# Mutational analysis of a nanobody designed against a DUF1797 family protein

Target, a DUF1797 family protein from Limosilactobacillus reuteri: MTEAELVVIIIRLIAMQNDDSRDRQKLTFEKFGIPLCYVTYIHSMEEFIFVRYRPYERFRFDDIDLVAIEVF

Starting nanobody, numbered sequentially along the chain: QVQLQESGGGLVQSGGSLRLSCAASRNIFSLILVGWYRQAPGNQRELVASILRNGIEIYVDSVKGRFTISRDIAENTVYLQMNSLNPEDTAVYYCKGLRILNRQLVEYWGKGTQVTVSS

Here is the predicted structure of the unmutated complex.
């Protein structure tokens, strides 16, 4: 895992925050074609919802830094 | 605004050790990562090592096993322990902090500290 990979994750999360065309923006993160987690940004709440598939976990974050680290 | 100040550079013989310090003006937990870069004359600045807020450490292959990044949260300081130094490690070493502020990626850089390894 590299610093460049973390930066890409951060840029994608910022893009979700900046895309207000819908209240909810969702992005799935994969490795080797396998979905590992997804993140939903809810503009009206200014919150991220993080869902990991294995094991199943669901967290709410209002801090993009915490989401980025969790995806990484 | 975060200010980063490097210290600990100097002249050392090949095979020697140095410990660099990067003191931050604010709580280092406001930074998603803190890292060390280096630049030798005529070269591009390159990553050496980084430590993420959650404690994950990243090293470039050329320093693995020789360099160790660490932090002291109470002192707001990140360290780079450099062992088994060789002349190819000669460079200006910069501390870098990374933060997300107002939906923008923000980089903070120190002024750099010179490390010179004599043969």
């Amino acid at each position: 895992m590299t610093e460049a990979e973390l930066v890409v994750i951060i840029i994608r999360l910022i893009a979700m925050q900046n895309d207000d065309s819908r209240d909810r923006q969702k992005l799935t993160f994969e490795k080797f074609g396998i979905p590992l987690c997804y993140v939903t940004y809810i503009h009206s709440m200014e919150e991220f919802i993080f869902v990991r598939y294995r094991p199943y976990e669901r967290f709410r974050f209002d801090d993009i830094d915490l989401v980025a680290i969790e995806v990484f | 605004q975060v200010q980063l100040q490097e210290s600990g550079g100097g002249l050392v013989q090949s095979g020697g050790s140095l410990r660099l310090s990067c003191a931050a003006s604010r709580n280092i937990f406001s930074l998603i990562l803190v890292g060390w870069y280096r630049q030798a004359p005529g070269n591009q600045r390159e990553l050496v090592a980084s430590i993420l807020r959650n404690g994950i450490e990243i090293y470039v292959d050329s320093v693995k096993g020789r360099f160790t990044i660490s932090r002291d949260i109470a002192e707001n300081t990140v360290y780079l322990q450099m062992n088994s130094l060789n002349p190819e490690d000669t460079a200006v070493y910069y501390c870098k902090g990374l933060r997300i502020l107002n939906r923008q990626l923000v980089e903070y850089w120190g002024k750099g500290t010179q490390v010179t390894v004599s043969s």

All structures and binding outcomes here are computational estimates, and none has been measured.

## E57→P

E57, in the binder's CDR2, has no stable target contact. The predicted effect of E57→P on affinity is beneficial, and the mutant becomes the incumbent, the basis for further mutation. Proline makes no stable contact either, and binder L52 loses target L6. The contacts do not explain the gain, although proline may stiffen the loop.

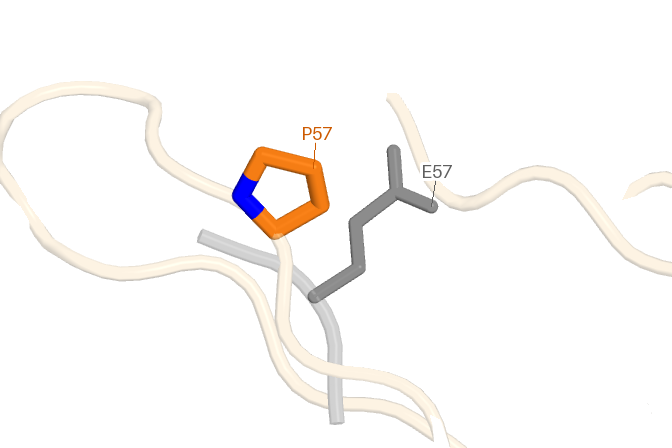
E57→P, with no target residue near enough to draw; close-ups show old side chains in gray, new ones in orange and target residues in blue. Throughout, dashed lines are the polar contacts of just the one model drawn; the text follows the consensus of the predictions, so the two can differ.

## L31→F, R53→K, I56→R and Q104→E

L31 and Q104 graze target D65 and I14 respectively, R53 forms salt bridges with target D63 and D65, and I56 has no stable contact. According to the prediction, these mutations make the binder better at holding the target, and all are kept. K53 preserves the salt bridges, R56 brushes target M1, I69 and F72, and binder I32 gains target L6. These additions may outweigh a lost hydrogen bond from binder S50 to target E3 and the approach of binder E107 to that same acid. No single mutation can be credited.

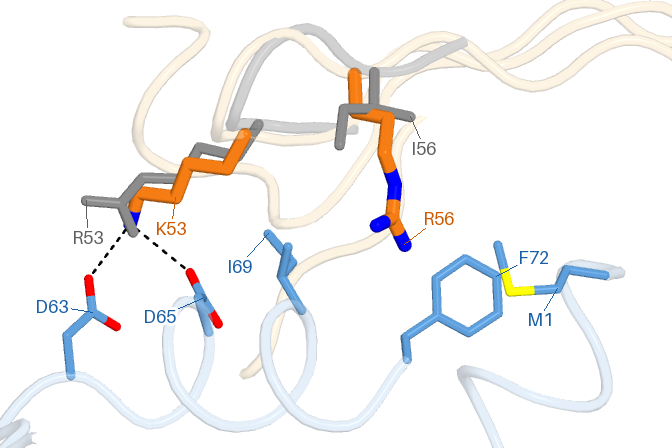
R53→K and I56→R with target M1, D63, D65, I69 and F72.

## S30→H, R56→V, K96→R and I100→Y

S30 grazes target D65 and R56 grazes M1, I69 and F72. In CDR3, K96 pairs with target E3, while I100 rests against target I10 and I64. In this model, the mutant appears much worse at binding, and the incumbent stands. R96 keeps the salt bridge, but V56 loses contact and Y100 trades target I10 for I14 and a hydrogen bond to Q17. Tyrosine may fit poorly among the target's isoleucines, though its effect is not isolated.

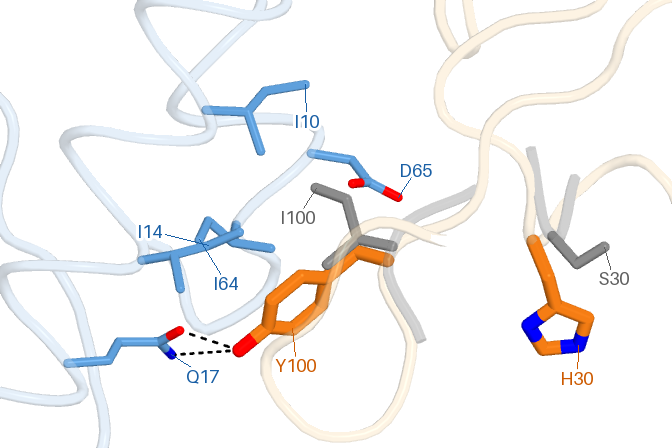
I100→Y and S30→H with target I10, I14, Q17, I64 and D65.

## L52→E, I100→L, E104→V and L105→F

L52 lies against target I69 and F72, I100 against I10 and I64, and L105 against V7 and I10; E104 skims I14. Scored against the target, this mutant shows a large predicted loss in affinity and is discarded. It has no reliable docking arrangement. Placing glutamate against nonpolar side chains is one plausible cause.

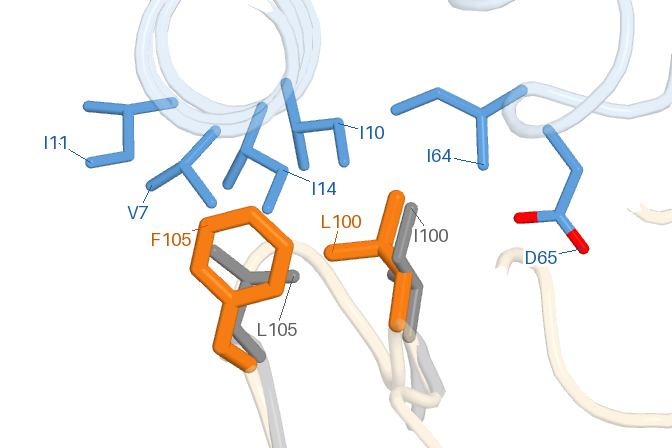
L105→F and I100→L overlaid on the incumbent's pose, with target V7, I10, I11, I14, I64 and D65.

## N54→K, L98→V, R103→T and L105→Y

N54 contacts target I69, L98 grazes E3, V7 and I10, and L105 covers V7 and I10. R103 hydrogen-bonds to target N18 and the Q17 backbone. The expected effect on affinity is strongly detrimental, so the incumbent stays. The complex cannot be modelled with confidence. Threonine may be too short to replace arginine, and tyrosine may crowd the target helix.

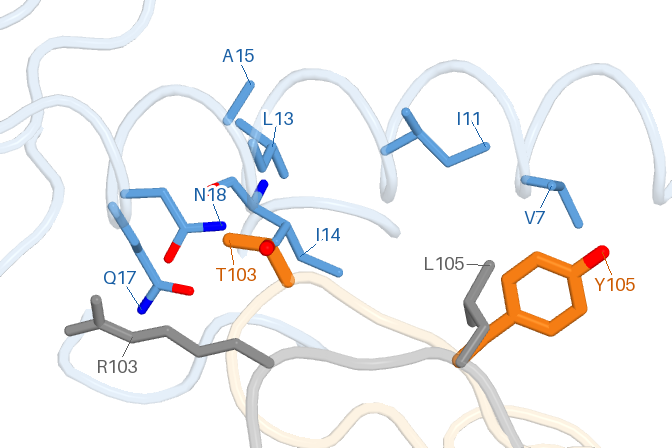
L105→Y and R103→T overlaid on the incumbent's pose, near target V7, I11, I14, Q17 and N18.

## F31→D, L33→F, N54→K and I100→L

F31 grazes target D65, L33 leans on E3, N54 on I69, and I100 on I10 and I64. The prediction makes this mutant far worse at holding the target, and it is dropped. Its placement is uncertain. An aspartate near target D65 or a bulky ring near E3 could be responsible.

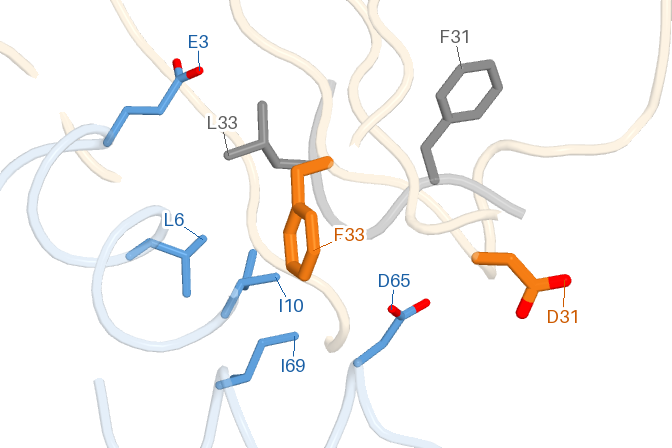
L33→F and F31→D overlaid on the incumbent's pose, with target E3, L6, I10, D65 and I69.

## F31→L, L33→D, V34→I and V106→E

F31 lightly touches target D65 and L33 contacts E3, while V34 and V106 have no stable partners. In this model, the mutations leave the binder much worse at binding, and none is kept. No dependable complex emerges, possibly because D33 brings negative charge toward target E3.

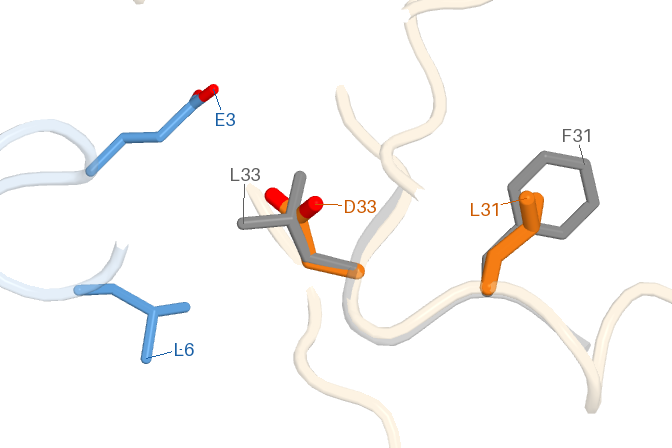
L33→D and F31→L overlaid on the incumbent's pose, with target E3 and L6.

## L33→D

This mutant changes only the CDR1 leucine that rests on target E3. It shows a large computed loss in affinity and is rejected. The binder again has no reliable position, so this mutation alone is enough to account for the preceding result. Aspartate probably both removes nonpolar packing and repels the target's glutamate.

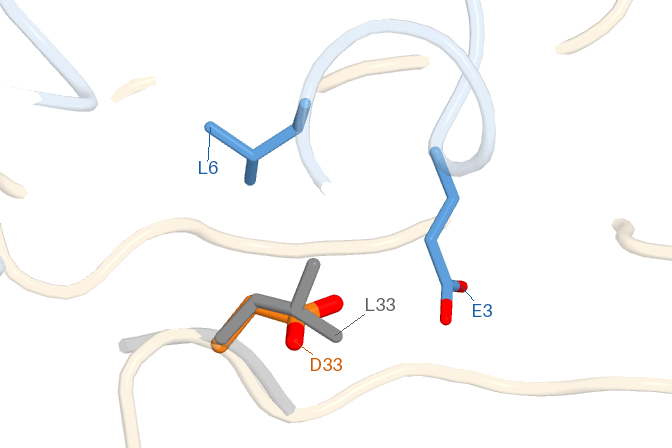
L33→D overlaid on the incumbent's pose, with target E3 and L6.

## I32→F and I100→K

I32 nestles among target L6, I10, D65 and I69, and I100 meets I10 and I64. The predicted effect on affinity is detrimental, and the incumbent remains. F32 keeps its partners and adds target A68. K100, like the earlier tyrosine, gives up target I10 for I14 and a hydrogen bond to Q17, and binder L105 again loses target V7. The recurrence suggests that this polar contact is a poor substitute for the original packing.

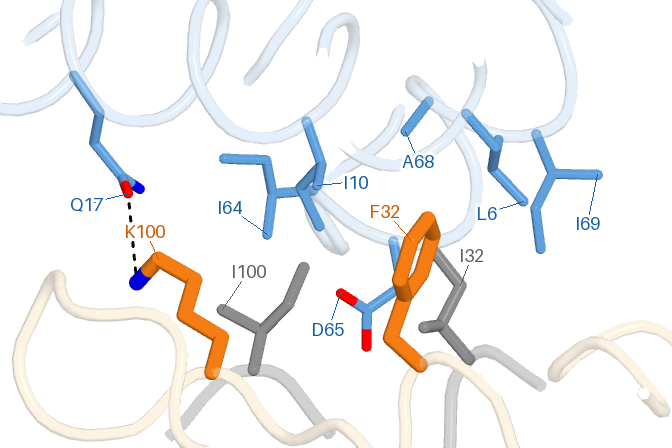
I32→F and I100→K with target L6, I10, Q17, I64, D65, A68 and I69.

## K53→N and L105→I

K53 bridges to target D63 and D65, and L105 contacts V7 and I10. According to the prediction, the mutant is about as good at holding the target, and it is not adopted. N53 loses the salt bridges and merely brushes target I69, while I105 sits against I10 and I11. The bridges may be dispensable, or other changes, including a restored hydrogen bond from binder S50 to target E3, may compensate.

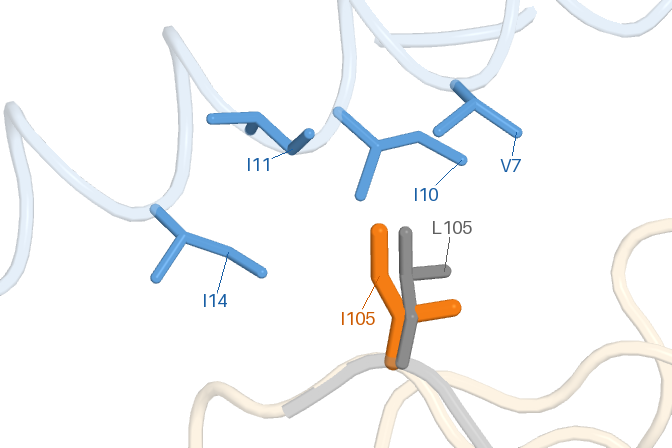
L105→I with target V7, I10, I11 and I14.

## L52→V, N54→I, I58→V and R103→N

L52, N54 and I58 together cover target I69 and F72, and R103 hydrogen-bonds to Q17 and N18. In this model, the mutant appears far worse at binding and is set aside. No trustworthy arrangement is found. Shortening binder positions 52, 58 and 103 may weaken both ends of the interface.

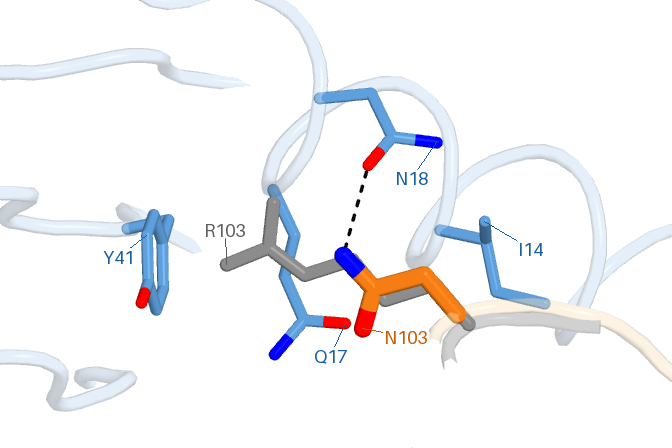
R103→N with target I14, Q17, N18 and Y41.

## L33→E and E104→R

L33 contacts target E3, and E104 skims I14. Scored against the target, the mutant shows a large predicted loss in affinity, leaving the incumbent in place. Its docking is unresolved. The resemblance to L33→D points to an acid beside target E3, although R104 may contribute.

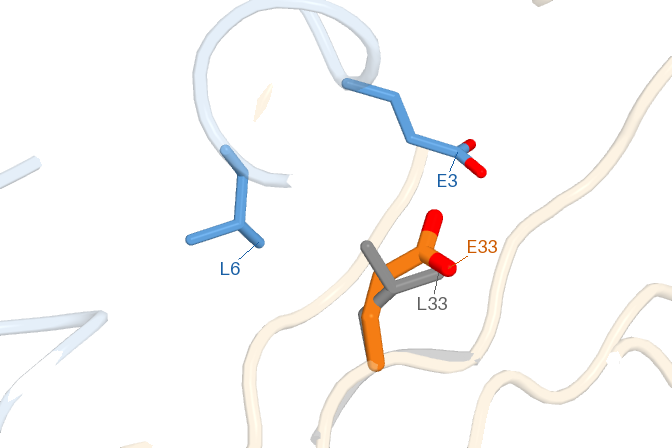
L33→E overlaid on the incumbent's pose, with target E3 and L6.

## V34→I and V106→Y

Neither V34 in CDR1 nor V106 in CDR3 has a stable target contact. The predicted effect on affinity is beneficial, and this mutant becomes the incumbent. The new side chains also lack stable contacts, but binder L98 replaces L33 against target E3. The benefit may come indirectly from repositioned loops, and cannot be assigned to either mutation.

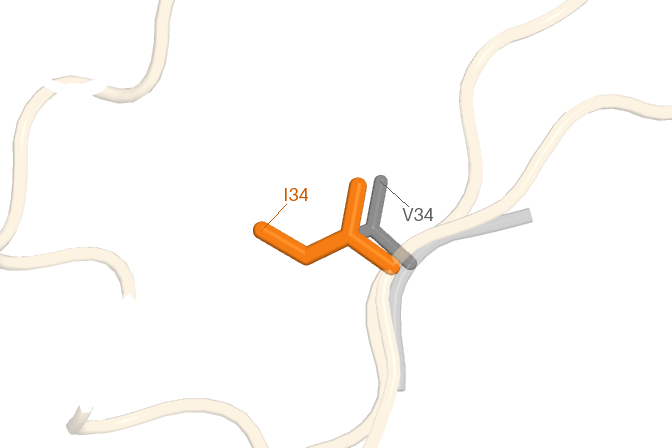
V34→I, with no target residue near enough to draw.

## R56→S and L105→Q

R56 brushes target I69 and F72, and L105 lies on V7 and I10. According to the prediction, the mutations make the binder much worse at holding the target, and neither is kept. S56 loses contact, Q105 only skims target V7 and I11, and binder I100 loses target I64. A polar amide probably suits this hydrophobic helix face poorly, though R56→S may share the cost.

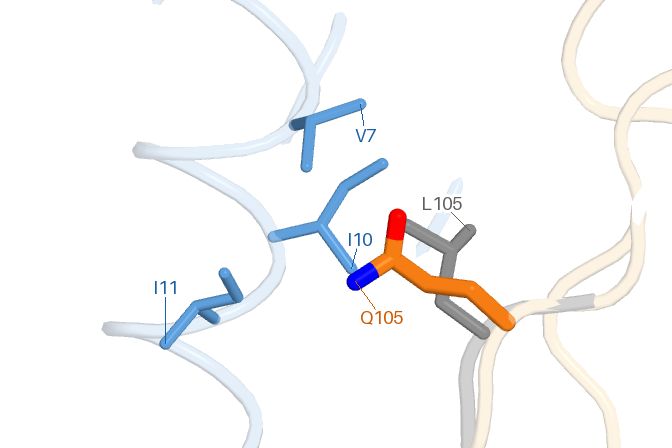
L105→Q with target V7, I10 and I11.

## N54→K, R56→S, I100→L and R103→K

N54 contacts target I69, R56 grazes I69 and F72, I100 meets I10 and I64, and R103 bonds to Q17 and N18. In this model, the mutant appears far worse at binding and is discarded. K54 adds a salt bridge to target E70, and L100 keeps its partners. However, S56 loses contact, and K103 retains target N18 but exchanges Q17 for I14. Those losses may matter, but the contacts do not readily explain so large a decline.

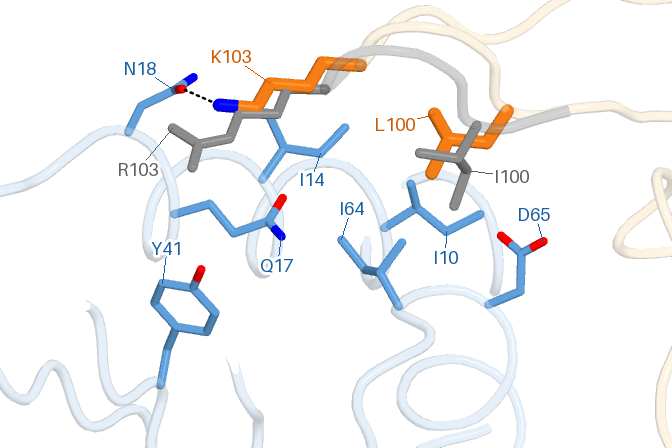
I100→L and R103→K with target I10, I14, Q17, N18, Y41, I64 and D65.

## F29→W, I32→P, R56→K and I100→Q

F29 grazes target D65, and R56 grazes I69 and F72. I32 contacts target L6, I10, D65 and I69, while I100 contacts I10 and I64. The mutant shows a large computed loss in affinity and is rejected. No credible complex results, perhaps because both isoleucines facing target I10 are gone and proline distorts CDR1.

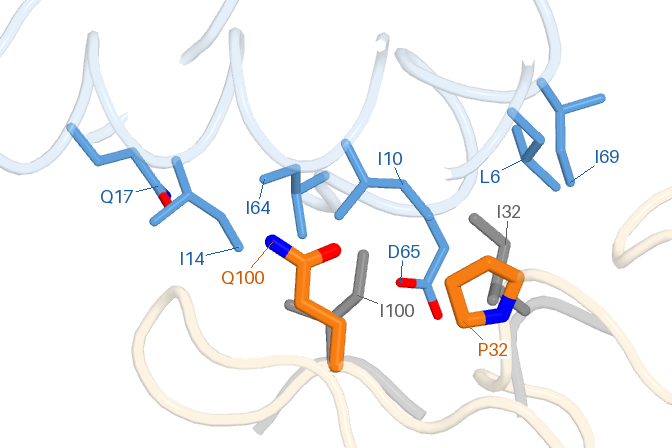
I32→P and I100→Q overlaid on the incumbent's pose, near target L6, I10, Q17, I64, D65 and I69.

## I32→R and K53→N

I32 sits among target L6, I10, D65 and I69, while K53 pairs with D63 and D65 and touches L66. The expected effect on affinity is strongly detrimental, and the incumbent stands. The binder cannot be placed reliably. Because K53→N was tolerated alongside L105→I, the likelier cause is a long, charged arginine in a mostly nonpolar site.

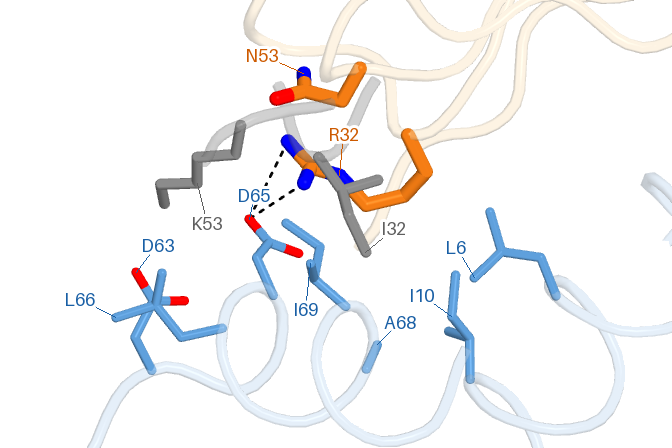
I32→R and K53→N with target L6, I10, D63, D65, L66, A68 and I69.

## L52→F and N54→S

L52 rests on target I69 and F72, and N54 on I69. The prediction makes this mutant worse at holding the target, and it is dropped. Both replacements keep these contacts, and F52 adds target L6. However, binder I32, K53 and I58 lose target L6, L66 and F72 respectively, suggesting that the larger ring displaces its neighbours.

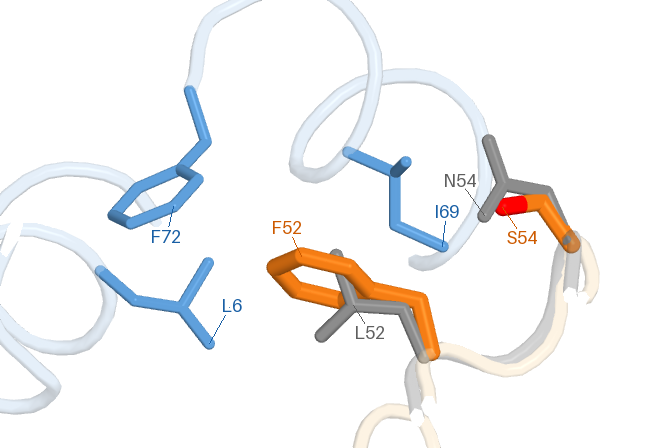
L52→F and N54→S with target L6, I69 and F72.

## K53→F and R103→G

K53 engages target D63, D65 and L66, while R103 lies along Q17 and hydrogen-bonds to its backbone and to N18. In this model, the mutant appears much worse at binding and is not kept. F53 retains only target L66, and G103 only a bond to N18 through its own backbone. Since losing the salt bridges was tolerated once, the missing arginine may matter more, though neither mutation is isolated.

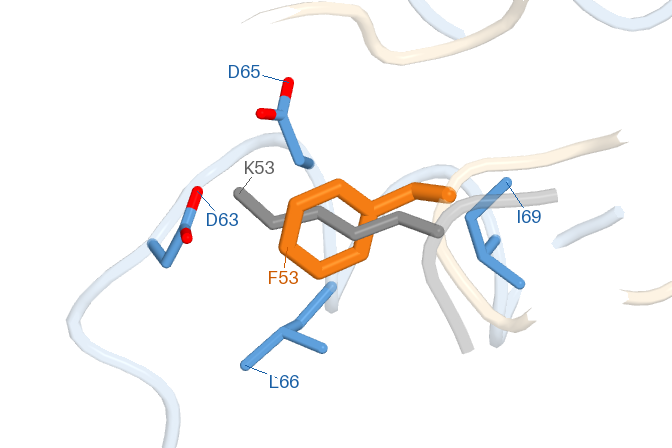
K53→F with target D63, D65, L66 and I69.

## Final design and target preferences

The best design carries L31→F, V34→I, R53→K, I56→R, E57→P, Q104→E and V106→Y. It has a confidently modelled interface and is predicted to bind far better than the starting nanobody.

Final sequence: QVQLQESGGGLVQSGGSLRLSCAASRNIFSFILIGWYRQAPGNQRELVASILKNGRPIYVDSVKGRFTISRDIAENTVYLQMNSLNPEDTAVYYCKGLRILNRELYEYWGKGTQVTVSS

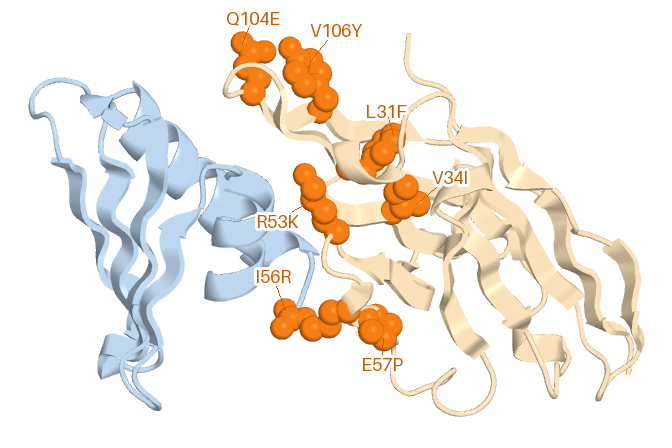
The final complex, with the target pale blue, the binder pale orange and side chains that differ from the start as orange spheres.

The predictions favor aliphatic side chains against the target's hydrophobic helical surface. Binder I32 covers target L6, I10 and I69, binder I100 covers I10 and I64, and binder L105 covers V7 and I10, with isoleucine apparently an acceptable alternative at 105. Binder L52, N54 and I58 extend the interface over target I69 and F72. Mutants with aromatic or polar replacements at 32, 52, 100 or 105 all fare worse, although each carries other mutations.

Around this core, the predictions favor keeping binder K96, Y37 and L98 at target E3, and the long, hydrogen-bonding R103 at target Q17 and N18. Binder K53 complements target D63 and D65, but its charge may be optional. The clearest thing to avoid is an acid at binder position 33, beside target E3. Added contacts alone do not ensure a predicted gain, whereas the favored mutants preserve the core and mostly change residues that touch the target little or not at all.